Editing a minibinder against a Bifidobacterium NUDIX domain-containing protein

The target, a NUDIX domain-containing protein from Bifidobacterium: MGESKEVDYYHGVYGYIEDPTANKLLVVKKTKGAYKGKFDLPGGGQQAGETREDTLRREIREETGADLVEGNDYFISRATTEWTDDDQNPRTLVHTFEIARAVVGAADESVTSSDTDGCCYMAKIAMNPRNASPLVLEALGHFDAVDPDIAEKDA

The starting binder: MSLFEEIKEIFKEFIDNKDKMEDLLLMVEDLKKIDKNKDKDKDKDKDEYYSKSYYKFKRREIYKELKKLYKKHKDPRIKKVMKRLRNLKRF

Modelled complex:
């Protein structure tokens, strides 16, 4: 089967949002696309005229109800995901994403959007490739990557 | 017993919260799969995403939990596996 398949390119801006203990992340449940059924970071594509902080603020509000207080420490990464759409066509998503460490106000777990249904603070240790998007996993590795040598010094 | 099995036995012995223990055991199994690794080419299978970042995250979270347990219980088995885990190479 060496035939052409659809390759979609998407770029978005997303928030890595911890609860006060830093043990949980605010995540959204995806209802469509390559990550359907998985938890993802709140965020999405930039609209005309937006800065990336504008995008982050708008998307977080739309998907979680929370107001962005600040976003910083952006990093850019990419994941390629092969998936099968609802019509059984094979597709490839090349997803470029900018992720910021973000602080927000209160979230409303009942909020839905066109491609998400609910949000919650979910334990970082409960996330895995089976239940979370590549964005969550990349962000956990990037922001939560404490150098083991630093941790050893506390012994 | 392998490093990963020793870590799982420590978590089973010392972690009181069952849901947390079970999450950590699964993290150890995922780390074990990646570490076995002649499987870069195998993939594909389970449609699972994984990366060096995610591997680092799992190793660090397991290490942090072991450190908490060592501070509380002072069991030398815990310190021994912490050293072995820190030195584990995956790239």
């Amino acid at each position: 089967m060496g035939e052409s398949k659809e390759v979609d390119y998407y770029h978005g801006v997303y928030g890595y949002i911890e609860d006060p203990t830093a043990n949980k992340l605010l995540v959204v449940k995806k209802t469509k696309g390559a990550y359907k059924g998985k938890f993802d970071l709140p965020g999405g594509g930039q609209q005309a005229g937006e800065t990336r902080e504008d995008t982050l603020r708008r998307e977080i509000r739309e998907e979680t109800g929370a107001d962005l207080v600040e976003g910083n420490d952006y990093f850019i990464s990419r994941a390629t995901t092969e998936w099968t759409d609802d019509d059984q066509n094979p597709r490839t998503l090349v997803h470029t994403f900018e992720i910021a460490r973000a602080v927000v106000g209160a979230a409303d777990e009942s909020v839905t959007s066109s491609d998400t249904d609910g949000c919650c603070y979910m334990a970082k240790i409960a996330m895995n490739p089976r239940n979370a998007s590549p964005l969550v996993l990349e962000a956990l590795g990037h922001f939560d990557a404490v150098d083991p040598d630093i941790a050893e010094k506390d012994a | 017993m392998s490093l990963f099995e020793e870590i799982k036995e420590i978590f089973k012995e010392f972690i009181d919260n069952k849901d947390k223990m079970e999450d950590l055991l699964l993290m150890v199994e995922d780390l074990k799969k990646i570490d076995k690794n002649k499987d870069k080419d195998k993939d594909k299978d389970k449609d699972e995403y994984y990366s060096k970042s995610y591997y680092k995250f799992k190793r660090r979270e397991i290490y942090k939990e072991l450190k908490k347990l060592y501070k509380k219980h002072k069991d030398p088995r815990i310190k021994k596996v912490m050293k072995r885990l820190r030195n584990l190479k995956r790239f």

Every structure and binding outcome here is computed rather than measured.

Variant 1. What happens when the binder takes D to E at position 30, F to M at 57 and Y to M at 63? D30 forms a salt bridge with target R130, F57 rests against target K124 and L140, and Y63 grazes target P148. Prediction: The edits are predicted to weaken binding sharply, so the starting design remains the incumbent. No reliable complex emerges, leaving the cause unclear.

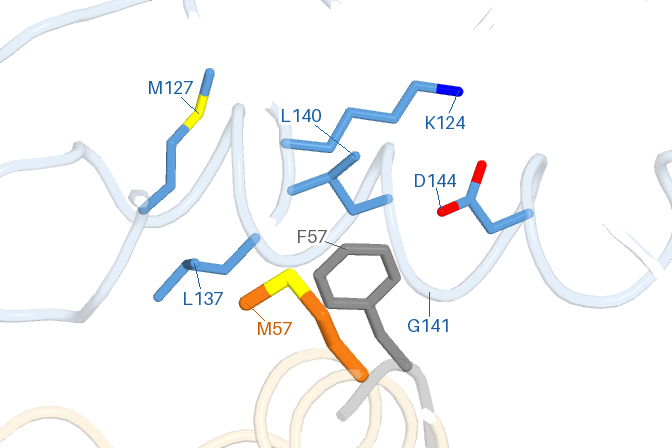
F to M at position 57 near target K124 and L140, with the old side chain gray, the new one orange and target residues blue. In every panel, a dashed line is a polar contact in that particular model; only those that persist from model to model count as bonds in the text.

Variant 2. What about R to E at position 60, E to I at 61 and K to Q at 71, all in the binder's third helix? R60 skims target G141 and D144 through D147, E61 touches target I125 near D144, and K71 has no steady partner. Prediction: Binding is predicted to weaken. I61 keeps the I125 contact, while E60 meets target A145 and hydrogen-bonds to the V146 backbone. It also sits against target D147, where charge repulsion may outweigh those gains.

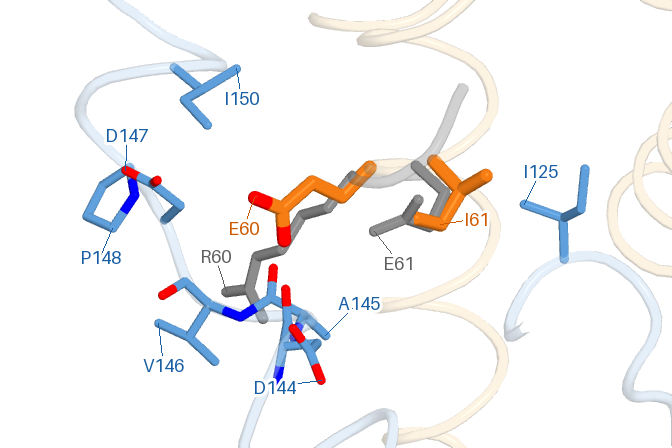
R to E at position 60 and E to I at 61, with target I125, D144 and D147.

Variant 3. Does L to I at position 26 matter? In the binder's second helix, L26 only brushes target N128 and R130. Prediction: This edit is predicted to strengthen binding, and the variant becomes the incumbent. I26 brushes the same residues, so the contacts do not explain the gain.

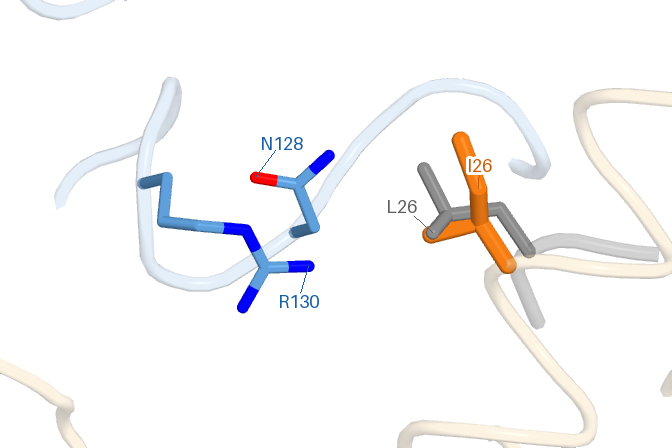
L to I at position 26, beside target N128 and R130.

Variant 4. How do L to Y at position 24 and Y to E at 49 fare? L24 touches target I125. Y49, in a binder loop, lies against target A79, P134, L137 and E138, hydrogen-bonding to the last. Prediction: The pair is predicted to weaken binding. Y24 still meets I125, but E49 holds no steady contact. Glutamate is probably a poor substitute for a ring on this largely nonpolar patch beside acidic E138.

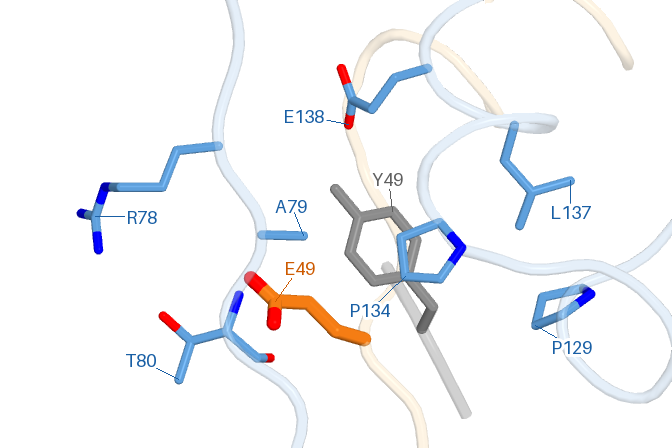
Y to E at position 49, with target A79, P134, L137 and E138.

Variant 5. What follows from Y to V at position 54 and R to V at 60? In the incumbent, Y54 contacts target P129 and L137, while R60 lies along target D144 through V146 and hydrogen-bonds to the A145 backbone. Prediction: Binding is predicted to strengthen greatly, and both edits carry forward. V54 keeps L137, V60 meets target A145 and I150, and binder K56 and K64 gain hydrogen bonds to the target backbone. Smaller side chains may let the helix seat better, though neither edit can be credited alone.

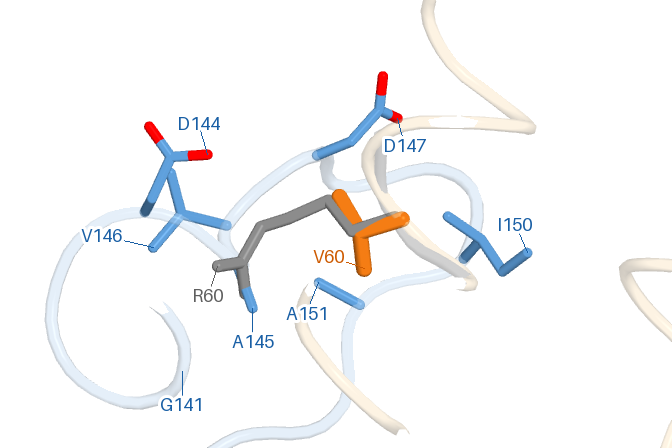
R to V at position 60, with target D144, A145, V146 and I150.

Variant 6. What do D to M at position 23 and F to Q at 57 do? D23 sits against target I125 and A126, and F57 against target K124, L140 and D144. Prediction: They are predicted to weaken binding severely. The binder cannot be placed with confidence, so losing the ring beside L140 is only one possible cause.

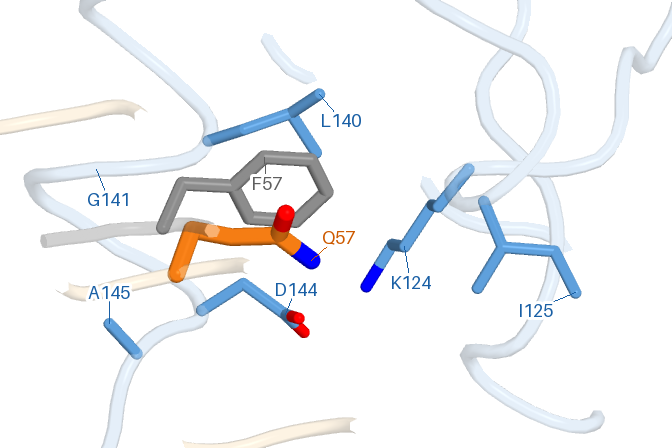
F to Q at position 57, near target K124, L140 and D144.

Variant 7. What comes of E to W at position 48? This binder loop residue touches target P129 and forms a salt bridge with target R130. Prediction: On its own, the edit is predicted to weaken binding greatly. W48 finds no steady partner, binder Y49 loses target A79, and binder Y50 loses P129. The bulky ring may unsettle the loop while offering nothing in place of the salt bridge.

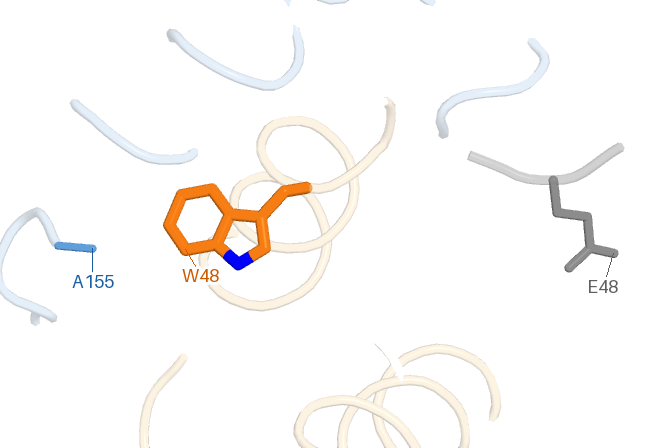
E to W at position 48, with target A155 and the old binder laid onto the new pose.

Variant 8. How does the binder respond to Y to I at position 49 and V to I at 60? Y49 covers the target patch around P134 and hydrogen-bonds to E138, while V60 meets target A145 and I150. Prediction: Binding is predicted to weaken sharply, with no dependable complex to inspect. Isoleucine lacks tyrosine's ring and hydroxyl, which may matter, but either edit could contribute.

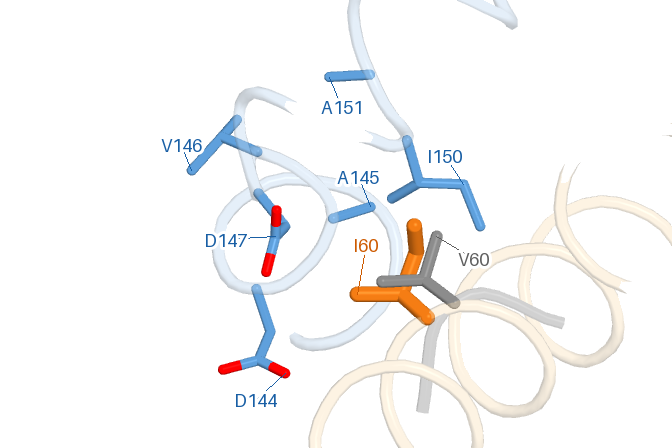
V to I at position 60, beside target A145 and I150.

Variant 9. What about V to F at position 60 with R to K at 90? V60 contacts target A145 and I150, and R90, near the binder's end, touches target E152. Prediction: This variant is predicted to weaken binding by a wide margin. Its placement is uncertain, so crowding by the rigid ring is only a guess.

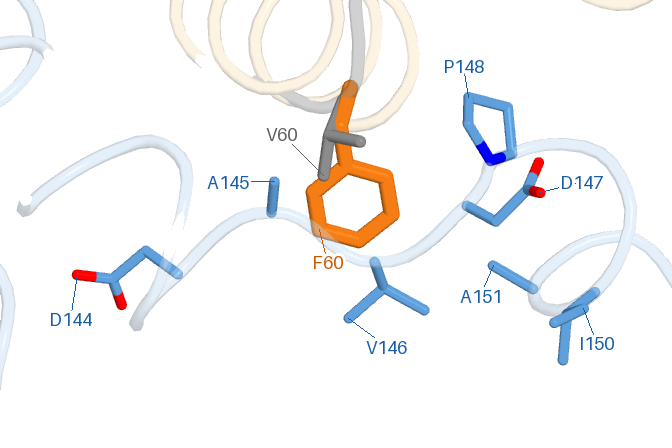
V to F at position 60, near target A145, D147 and I150.

Variant 10. Where do D to L at position 23, L to N at 24 and K to D at 44 lead? D23 touches target I125 and A126, L24 shares I125, and K44 makes no lasting contact. Prediction: Together they are predicted to weaken binding greatly. L23 retains both partners and D44 stays free, but N24 scarcely reaches I125, and binder K56 and K64 lose their hydrogen bonds to the target backbone. Poorer nonpolar cover for I125 may contribute.

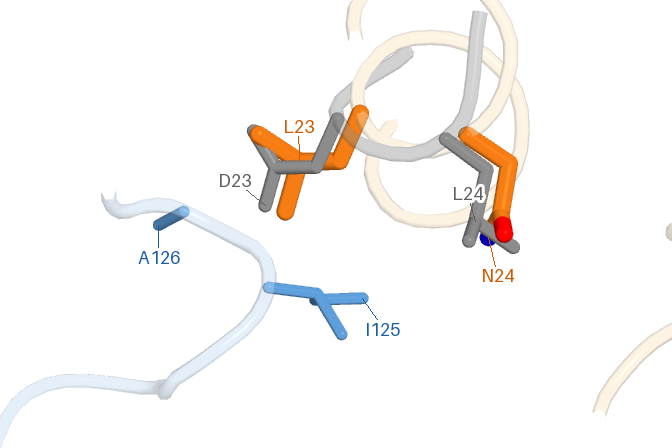
D to L at position 23 and L to N at 24, with target I125 and A126.

Variant 11. What happens with E to F at position 48, S to R at 53 and R to K at 86? E48 engages target P129 and R130, S53 hydrogen-bonds to target E138, and R86 touches target I150. Prediction: The trio is predicted to strengthen binding, giving a new incumbent. F48 keeps P129 but gives up the R130 salt bridge, and K86 keeps I150. R53 forms a salt bridge with E138, hydrogen-bonds to target S77 and lies against target F75, G141 and H142. Its charge and reach plausibly drive the gain, although no variant isolates it.

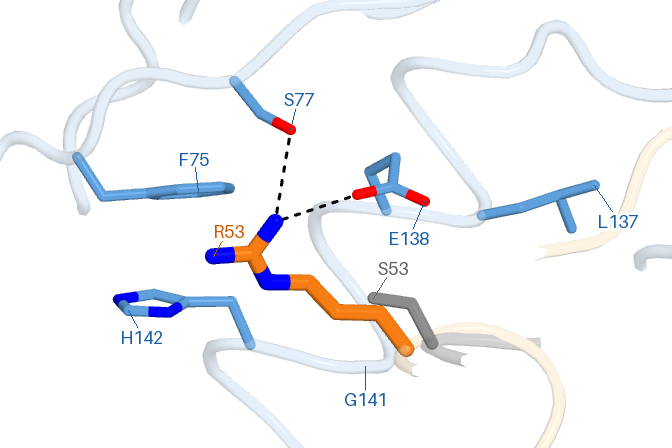
S to R at position 53, with target F75, S77, E138 and H142.

Variant 12. How do D to T at position 23 and F to M at 57 play out? D23 rests on target I125 and A126, and F57 on target K124, L140 and D144. Prediction: Binding is predicted to weaken severely. With no trustworthy arrangement of the two proteins, the contacts cannot say why.

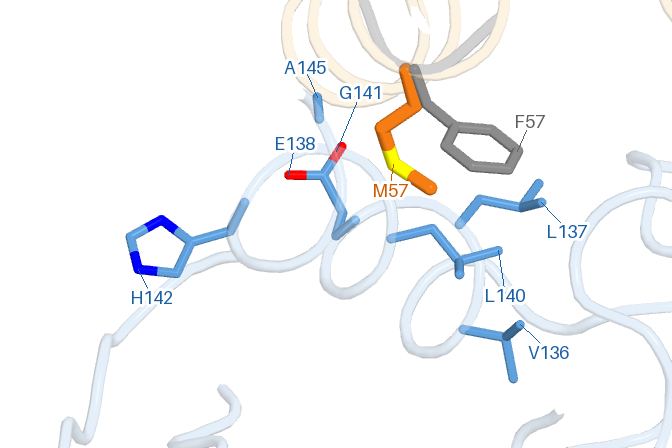
F to M at position 57 near target L140 and G141, with the variant laid onto the earlier design's pose.

Variant 13. What is the effect of K to R at position 44, V to L at 60 and Y to R at 63? V60 touches target A145, while the other two lack steady partners. Prediction: Binding is predicted to stay about level, and the incumbent stands. R44 and R63 form salt bridges with target E82 and D147 respectively, and L60 contacts A145 and D147. The new charge pairs may barely repay the cost of shedding water.

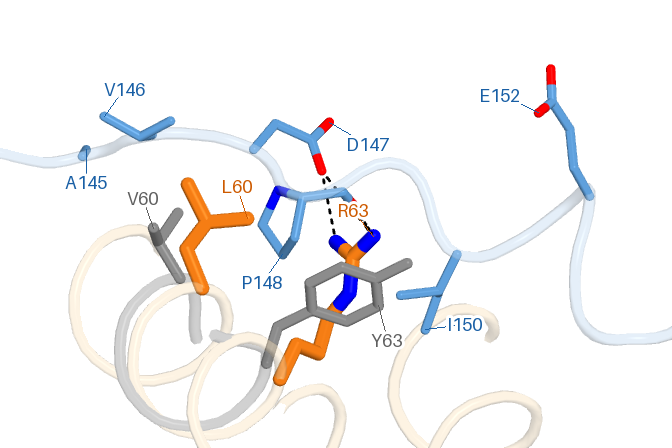
V to L at position 60 and Y to R at 63, with target A145, D147 and P148.

Variant 14. What do D to K at position 43 and K to M at 58 bring? D43 has no steady contact, and K58 lightly meets target M127, N128 and P129. Prediction: These edits are predicted to strengthen binding, and both join the incumbent. M58 settles against P129 and K43 stays free, while binder F57 loses target K124 and D144. A nonpolar side chain likely suits the proline ring, though the charge reversal at 43 could also help.

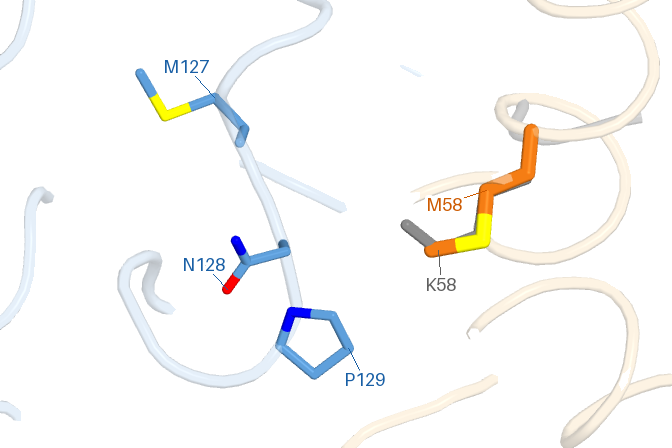
K to M at position 58, beside target M127, N128 and P129.

Variant 15. What about Y to K at position 49, K to E at 56 and E to L at 61? Y49 contacts target A79, P134 and E138, K56 touches target A145 and pairs with D154, and E61 lies near like-charged target D144. Prediction: The combination is predicted to weaken binding sharply. L61 gains target K124 and I125, but K49 only grazes target T80 and E56 hardly reaches A145. Losing the tyrosine's contacts and the salt bridge probably outweighs that gain.

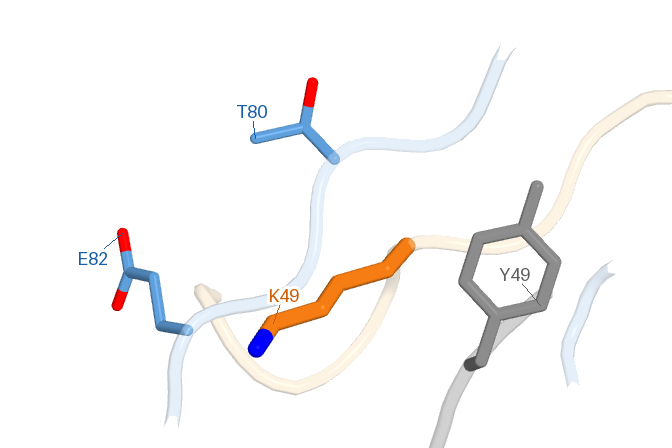
Y to K at position 49, with target T80 and E82 and the old binder laid onto the new pose.

Variant 16. How do F to N at position 48 and F to Q at 57 fare? The two rings lie against target P129 and L140 respectively. Prediction: Binding is predicted to weaken. Q57 contacts target L140 and G141, but N48 just brushes P129, which binder M58 also loses. Polar amides probably cover these nonpolar residues less well.

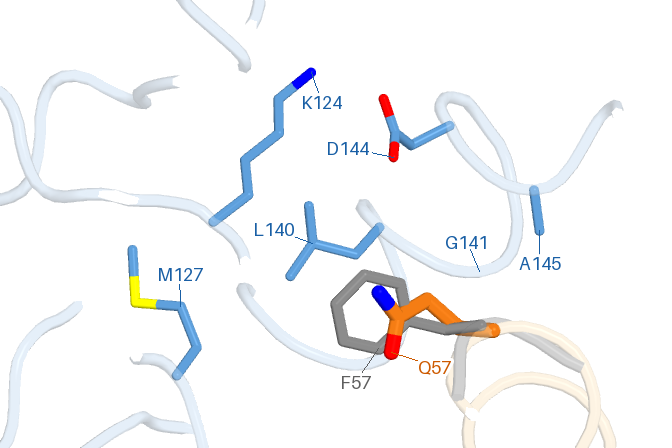
F to Q at position 57, with target L140 and G141.

Variant 17. What results from D to K at position 23 and D to V at 30? D23 contacts target I125 and A126, and D30 forms a salt bridge with target R130. Prediction: The edits are predicted to weaken binding greatly, and no convincing complex is found. Valine cannot keep the salt bridge, but either edit may be responsible.

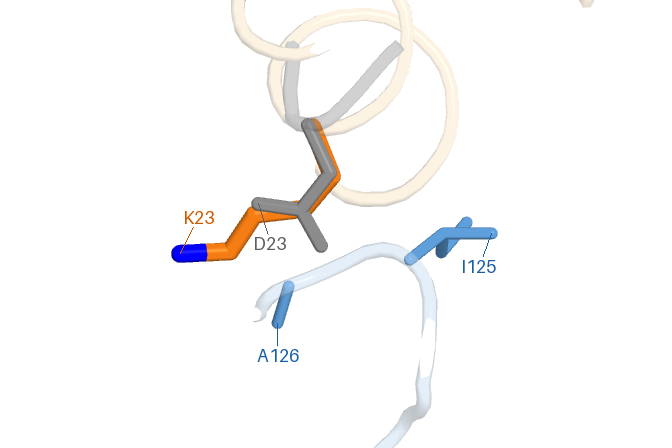
D to K at position 23 near target I125 and A126, with the variant laid onto the earlier design's pose.

The best design is variant 14, predicted to bind far more strongly than the start, with a confidently modelled interface. Its edits leave the binder with I26, K43, F48, R53, V54, M58, V60 and K86.

Its sequence: MSLFEEIKEIFKEFIDNKDKMEDLLIMVEDLKKIDKNKDKDKKKDKDFYYSKRVYKFMRVEIYKELKKLYKKHKDPRIKKVMKRLKNLKRF

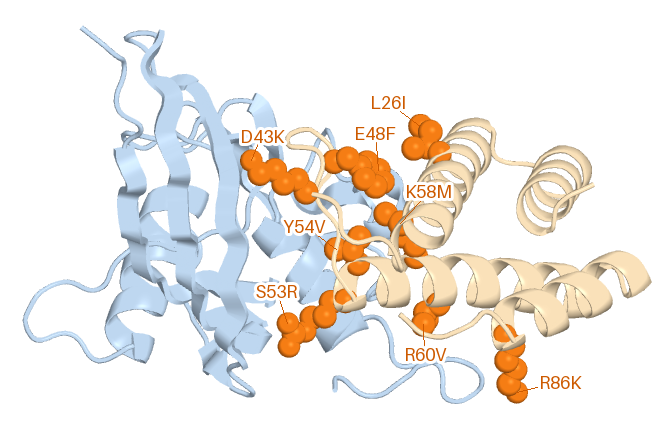
The whole final complex, with the target pale blue, the binder pale orange and side chains that differ from the start as orange spheres.

The predictions favor a binder that surrounds target E138 with a tyrosine at 49, a hydrogen-bonding serine at 51 and a long, positive arginine at 53. They also favor nonpolar cover: binder L24 and M27 on target I125, F48 and M58 on target P129, V54 on target L137, F57 on target L140, and a compact V60 by target A145 and I150. Opposite charges complete the modelled interface, with binder D30 facing target R130, and binder K56, K64 and K67 facing the target's aspartates between D144 and D154.

The predictions disfavor tryptophan at binder position 48 and, less certainly, acidic side chains at 56 or 60. Every variant that replaces binder D23, L24, D30, Y49 or F57 is predicted to weaken binding, so these are sensible to keep, although none is edited alone.